# Mutating a nanobody against Steinernema dynein light chain

A glutamine on an exposed helix of the target, dynein light chain from Steinernema, sat at the centre of the site, touched by four residues of the starting nanobody. Two glutamates lay further along that helix, and a strand near the N-terminus ran alongside. Every structure and effect on binding described here came from computation, not experiment.

Target: MADAHMSIVKSTLTPTQKSFAIQCASESLEMYANNKSQLYKRIAREFNDKFGSGWQCCSDSDVECDEAICLKMDSTNIVIFKRKK

Starting nanobody: QVQLVESGGGSVQPGESLRLSCQASGRGPLPHSMAWYRQAPGKQRELVARIFALGRIKYGDSAWGRFTISRDNTRNTVYLQMTSLNVEDTAVYYCNGDFFDLGPDLSLRRYWGRGTQVTVSS

This is the structural model for those sequences.
């Protein structure tokens, strides 16, 4: 079971936010590997609970935001970002 | 690298309880999860319980209603509280820890302890 790889494509988040994103994405993928809607909802909910409102999660790696991280695991993109004001 | 050390195993009579401990030590990896597995003679190793870094818990079939996994983050220690033990719970119990290597390519690494024997007999 050591075949899982996750890479950080880009990030402007703080070290604490980055670590939480890695942990949250990995756990959520194990829960919802076959349900993208629930996957992204879970990640966004965890981020909003931890860091305050305004966080979203989707698959679109072209999102332009001041605060974002883009993670990739296999063929799945996970972009966690905060809306612009 | 991570080292996992189990303790708390021993011999008990049916109906009694035991608490296993697993202490993790080592440098700098980011935790994903820690777990207890067990292996009885002649059987495959099976999941007993897993606790994730964010606190979610997953129990294996054998633990339903009788075993509780918990964690003390200040001591990097995971526990398995076993109650209502029966002879079928006799096994070597192994601590497992999954941790991310920090770096540009985050690889999940799986670590195992040496195991602690639990024996339930009348």
């Amino acid at each position: 079971m050591a075949d899982a790889h996750m890479s950080i494509v880009k990030s402007t988040l703080t070290p604490t936010q980055k670590s939480f994103a890695i942990q949250c994405a990995s756990e959520s993928l194990e829960m919802y590997a076959n349900n993208k809607s629930q996957l992204y909802k879970r990640i966004a909910r965890e981020f909003n609970d931890k860091f305050g409102s305004g966080w979203q999660c989707c698959s679109d790696s072209d999102v332009e935001c001041d605060e974002a991280i883009c993670l990739k695991m296999d063929s799945t993109n996970i972009v966690i970002f905060k809306r612009k004001k | 690298q991570v080292q996992l050390v189990e303790s708390g195993g021993g011999s008990v009579q049916p109906g009694e309880s035991l608490r296993l401990s697993c202490q993790a030590s080592g440098r700098g990896p980011l935790p994903h999860s820690m777990a207890w597995y067990r292996q009885a003679p002649g059987k495959q190793r099976e999941l007993v319980a897993r606790i994730f870094a964010l606190g979610r818990i997953k129990y294996g079939d054998s633990a339903w209603g009788r075993f509780t996994i918990s964690r003390d983050n200040t001591r990097n220690t995971v526990y398995l509280q076993m109650t209502s033990l029966n002879v079928e719970d006799t096994a070597v119990y192994y601590c497992n820890g999954d941790f991310f290597d920090l770096g540009p390519d985050l690889s999940l690494r799986r670590y195992w302890g040496r195991g602690t024997q639990v024996t339930v007999s009348s």

Numbering is sequential along each chain, not by an antibody scheme. All mutations were in the nanobody, and each round was compared with the baseline, the best design up to that point.

Round 1. The F52→L and R56→E mutations in CDR2 left predicted affinity about the same. Leucine kept the phenylalanine's contacts with target E27 and E30. E56 still touched target M31 but brought a like charge near E27, a cost perhaps offset by a new backbone hydrogen bond from binder L54 to E27. Neither mutation was kept.

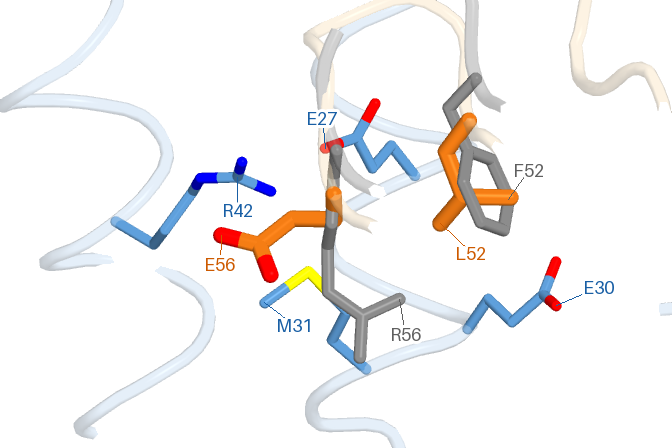
F52→L and R56→E beside target E27, E30 and M31, with old side chains gray, new ones orange and target residues blue. In every panel, a dashed line is a polar contact in that particular model; a bond that most other predictions lack is treated as absent in the text.

Round 2. Engineered into the baseline, L54→N in CDR2 and S107→Y in CDR3 loosened predicted binding. L54 had nestled among target F20, Q23, C24 and E46, whereas asparagine only hydrogen-bonded to E27. Y107 reached target S7, but the pose shifted and binder L30 lost its hold on the helix. Lost nonpolar packing probably outweighed the gains, and the pair was dropped.

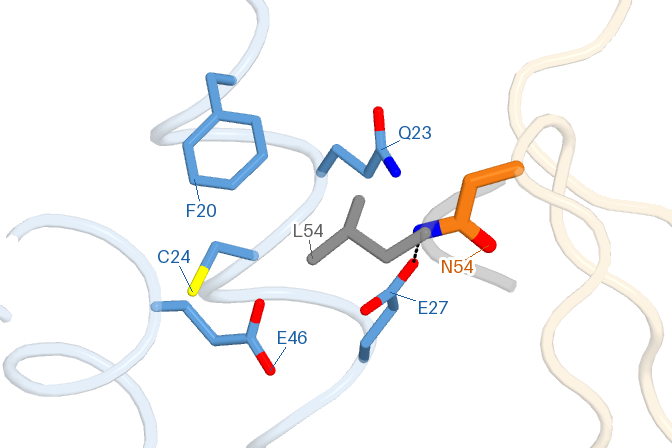
L54→N with target F20, Q23, C24, E27 and E46.

Round 3. For H32→Y in CDR1, the computed verdict was beneficial. Histidine had hydrogen-bonded to target S26 and E30. Tyrosine bonded to E30 and the S26 backbone, and also lay against S26 and E27, so the larger ring apparently added packing without giving up polar contacts. This became the baseline.

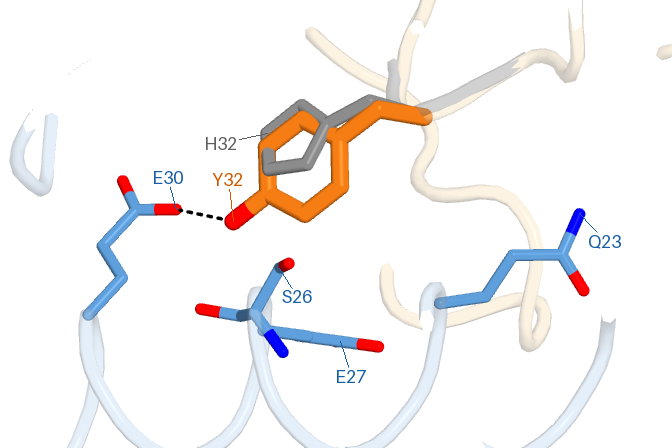
H32→Y with target S26, E27 and E30.

Round 4. The Y32→K and F52→N mutations severely compromised predicted affinity, and no reliable pose emerged. Both aromatic rings covering target E27 were gone. Lysine might seem suited to this acidic patch, but charge did not appear to make up for them.

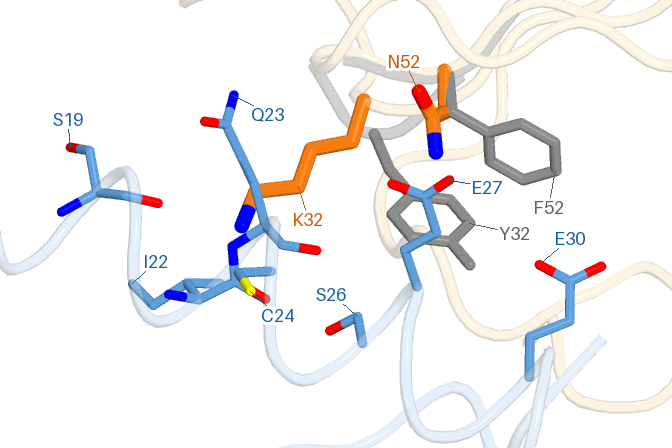
Y32→K and F52→N laid onto the earlier pose, near target S26, E27 and E30.

Round 5. Introducing L54→Q with L106→T in CDR3 greatly weakened modelled binding, leaving the nanobody's placement uncertain. L106 had rested against target M6, I8 and I22 while its backbone paired with M6. Hydrophobic contacts at both ends of the interface turned polar at once, so neither mutation could be blamed alone.

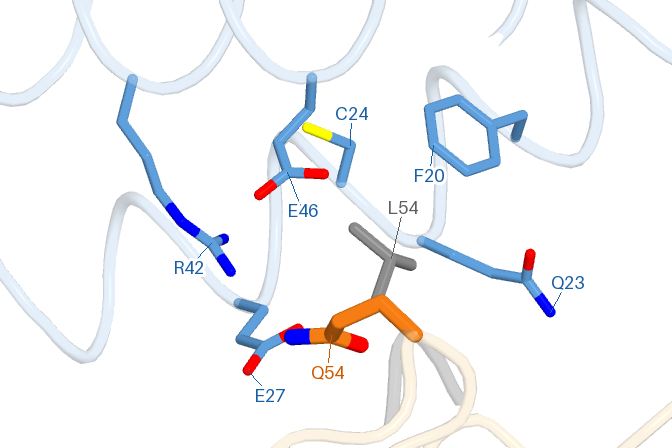
L54→Q laid onto the earlier pose, among target F20, Q23, C24 and E46.

Round 6. The variant with Y32→D and, in CDR3, F100→V was predicted to be strongly detrimental and had no dependable pose. Aspartate would put negative charge beside target E27 and E30, and valine may have been too short to span I22 and S26 as phenylalanine had.

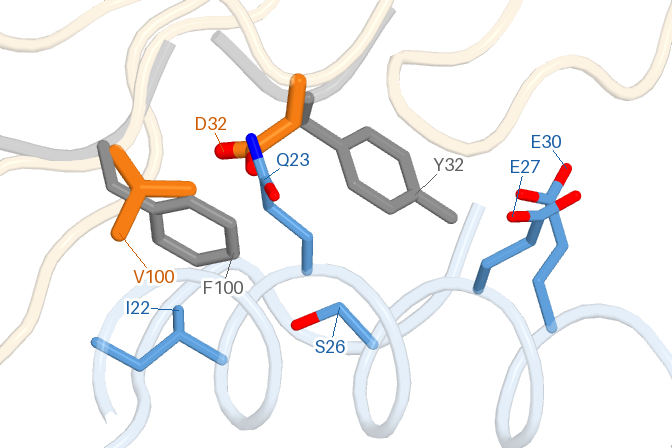
Y32→D and F100→V laid onto the earlier pose, near target I22, S26, E27 and E30.

Round 7. The L30→A mutation in CDR1 sharply reduced predicted affinity, and the model no longer settled on a pose. Leucine had covered target S19, I22 and Q23. As the only change, this truncation suggested that the helix needed a sizeable side chain there.

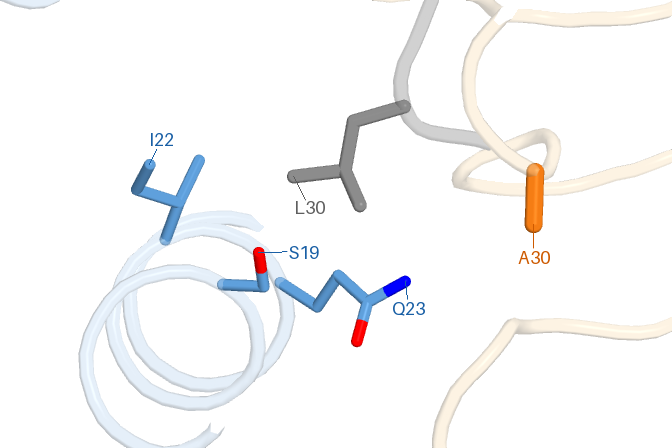
L30→A laid onto the earlier pose, facing target S19, I22 and Q23.

Round 8. Built into the baseline, L106→V and S107→T tightened predicted binding. Valine kept the backbone bond to target M6 and the contacts with M6, I8 and I22. Threonine settled against H5, which serine had only grazed. Binder D105 gained a hydrogen bond to target S7, and binder F100 reached Q23. Both new residues are β-branched, which may have favored the extended backbone needed beside the target's strand. The pair was carried forward.

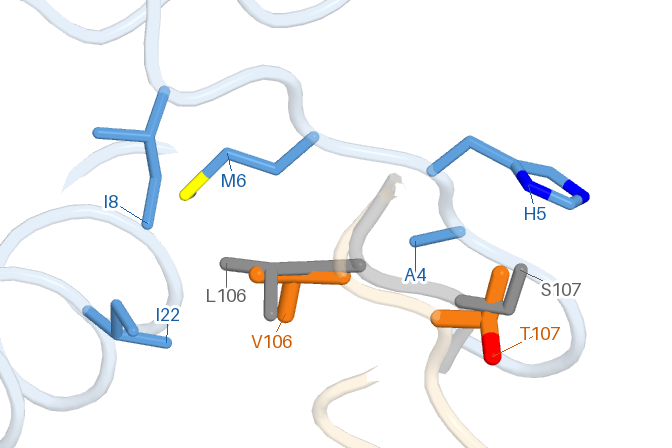
L106→V and S107→T with target H5, M6, I8 and I22.

Round 9. For F100→I with L108→I, both in CDR3, the computed verdict was heavily detrimental, with no trustworthy pose. F100 had spanned target I22, Q23 and S26, and L108 had made a backbone hydrogen bond with A4. Both replacements were hydrophobic, so shape was the likelier problem.

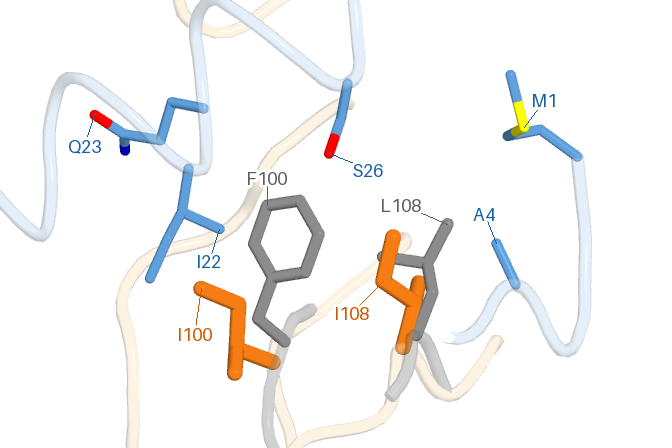
F100→I and L108→I laid onto the earlier pose, near target A4, I22, Q23 and S26.

Round 10. The Y32→Q mutation cost a great deal of predicted affinity. Glutamine hydrogen-bonded to target S26 but gave up the ring's packing and the bond to E30. Binder R56 also lost the salt bridge it had by then formed with target E27. A flexible polar side chain seemed a poor substitute for tyrosine.

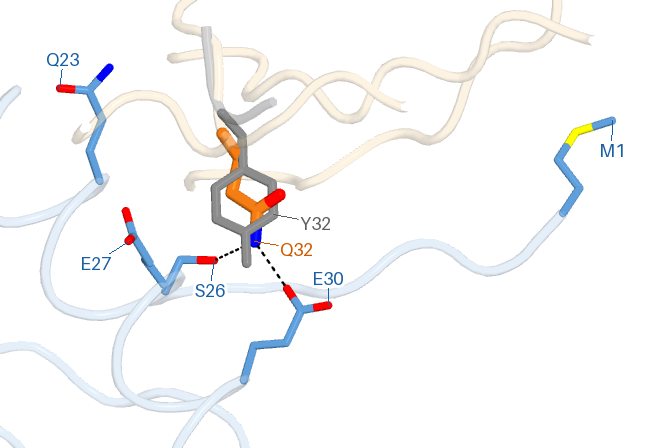
Y32→Q with target S26, E27 and E30.

Round 11. Together, Y32→F and A53→V in CDR2 loosened modelled binding considerably. Phenylalanine still lay against target S26 and E27 but had no hydroxyl for E30. Valine kept alanine's contact with Q23, and the CDR2 backbone gained hydrogen bonds to E27, yet binder L54 left Q23 and R56 lost its salt bridge. The missing hydroxyl, the added bulk or both could have been responsible.

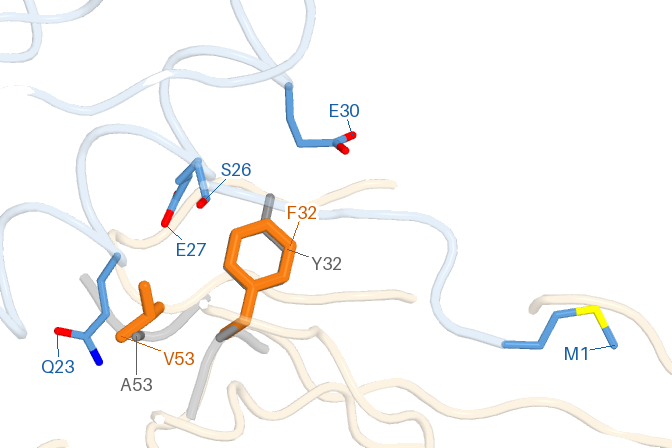
Y32→F and A53→V with target Q23, S26, E27 and E30.

Round 12. The variant with L54→A and, in CDR3, L102→M was predicted to be far worse and could not be placed reliably. L102 had only brushed target I22, so suspicion fell mainly on the space alanine would leave among F20, Q23, C24 and E46.

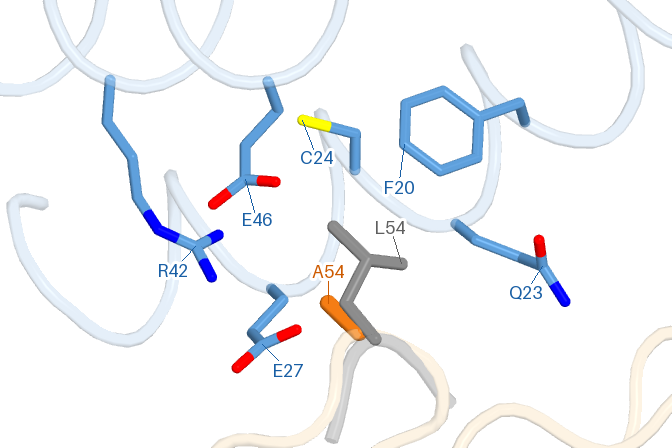
L54→A laid onto the earlier pose, among target F20, Q23, C24 and E46.

Round 13. The K58→D mutation in CDR2 and D98→I in CDR3 boosted predicted affinity. Neither position touched the target steadily before or after, and binder R56 even lost some packing against E27, so the contacts did not explain the gain. Both entered the baseline.

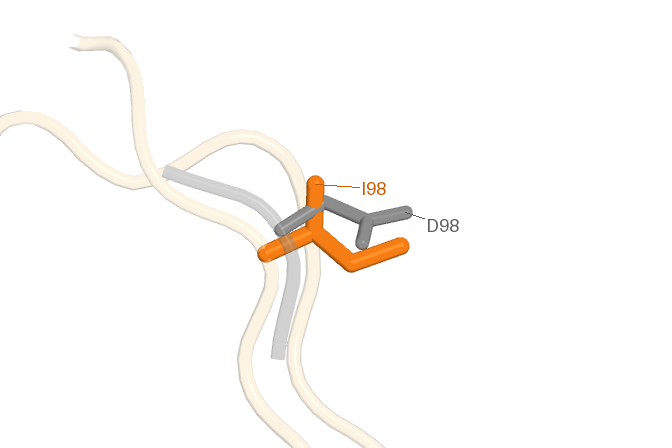
D98→I, with no target residue close enough to draw.

Round 14. Added to the baseline, F100→L and T107→L greatly weakened predicted binding. L100 kept target I22 and Q23 but lost S26, while L107 moved from H5 to A2 and A4. New backbone bonds to target H5 and D3 suggested a rearranged pairing with the N-terminus, which did not compensate.

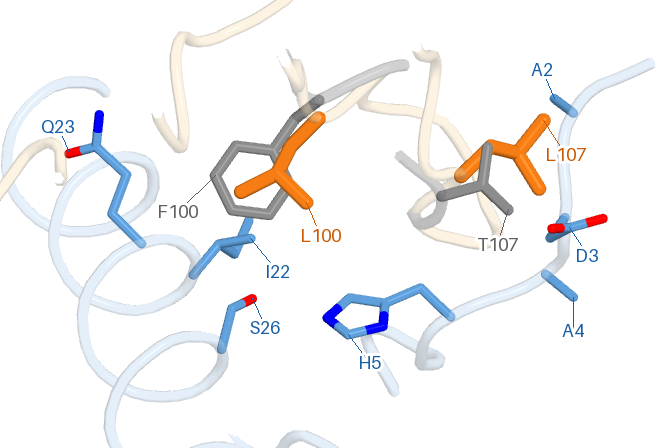
F100→L and T107→L with target A2, A4, H5, I22, Q23 and S26.

Round 15. For L30→S with Y32→I, the computed verdict was strongly detrimental. Serine lost the leucine's contacts with target S19 and Q23, and isoleucine touched S26 and E27 but could not bond to E30. The pose shifted, giving binder R50 a salt bridge to E30 while breaking the one between R56 and E27.

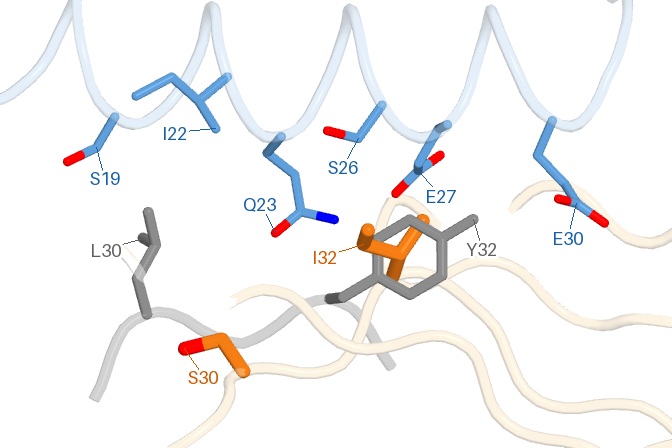
L30→S and Y32→I with target S19, Q23, S26, E27 and E30.

Round 16. The A53→G and R56→K mutations badly compromised predicted affinity, leaving no credible pose. Glycine removed the methyl group against target Q23 and may have made CDR2 too flexible. Lysine kept the charge but might not have reached E27 and M31 as arginine had.

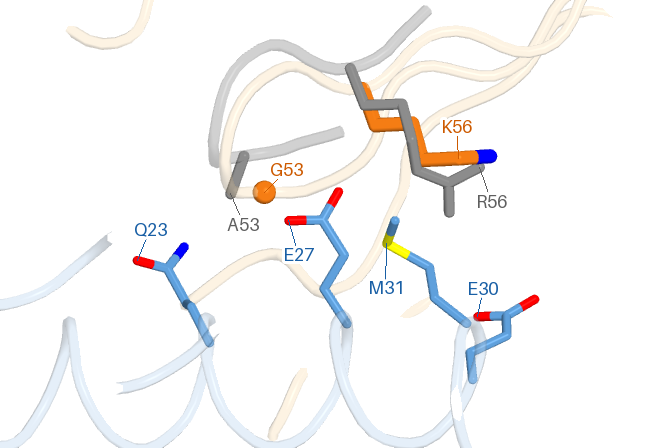
A53→G and R56→K laid onto the earlier pose, near target Q23, E27 and M31.

Round 17. Placed in the baseline, Y32→H and F52→W loosened modelled binding substantially. Tryptophan touched target E30 as well as E27, but histidine only skimmed S26, without the hydrogen bonds it had made in the starting design. Binder R56 lost its salt bridge too. The bulkier ring may have crowded its neighbors.

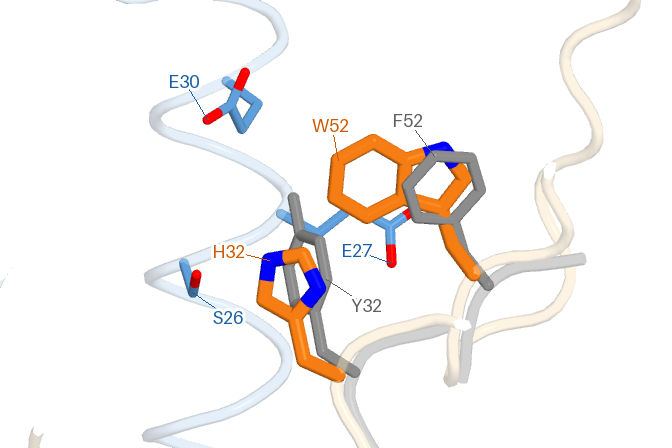
Y32→H and F52→W with target S26, E27 and E30.

Round 18. The variant with P31→H in CDR1 and R56→W was predicted to bind far less well. The backbone bond from position 31 to target Q23 vanished, and tryptophan traded E27 and M31 for a hydrogen bond to E46. In the shifted pose, binder R50 and R110 formed salt bridges with E30, but L30 came off the helix. Proline may have been holding CDR1 in shape.

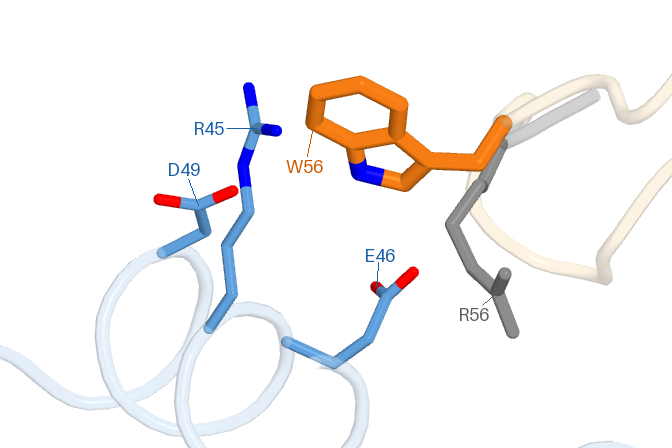
R56→W near target R45, E46 and D49, with the old binder laid onto the new pose.

The best design came from round 13 and carried H32→Y, K58→D, D98→I, L106→V and S107→T. Its modelled interface was confident, and it was predicted to bind far better than the starting nanobody.

Final nanobody: QVQLVESGGGSVQPGESLRLSCQASGRGPLPYSMAWYRQAPGKQRELVARIFALGRIDYGDSAWGRFTISRDNTRNTVYLQMTSLNVEDTAVYYCNGIFFDLGPDVTLRRYWGRGTQVTVSS

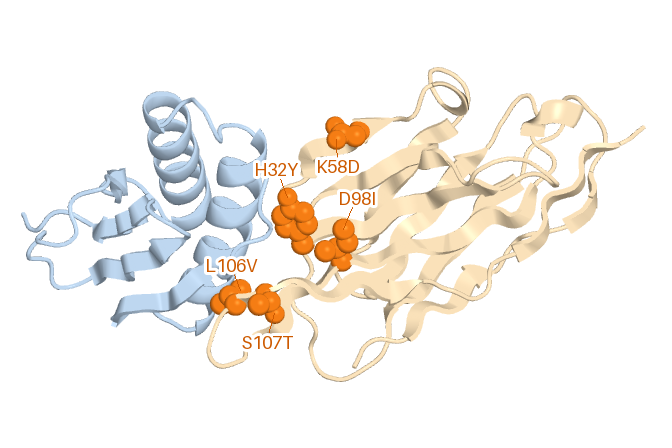
The final complex, with the target pale blue, the binder pale orange and the mutated side chains as orange spheres.

The predictions favored close packing around target Q23: leucine at binder position 30, P31 offering a backbone hydrogen bond, alanine at 53, leucine at 54 reaching F20 and C24, and phenylalanine at 100 spanning I22 to S26. At the acidic end of the helix, they favored tyrosine at 32, with a ring for S26 and E27 and a hydroxyl for E30. F52 and R56 also met E27, although a leucine and glutamate pair had been tolerated there early on. Along the target's strand, they favored V106, backbone-paired with M6, followed by T107 against H5. D58 and I98 helped as a pair for reasons that remained unclear.

Only the preferences at 30 and 32 rested on single mutations, so the rest were less certain. On this evidence, a designer should avoid shrinking L30 or L54 or making them polar, replacing Y32 or F100, and trading packing for extra hydrogen bonds or salt bridges in a shifted pose.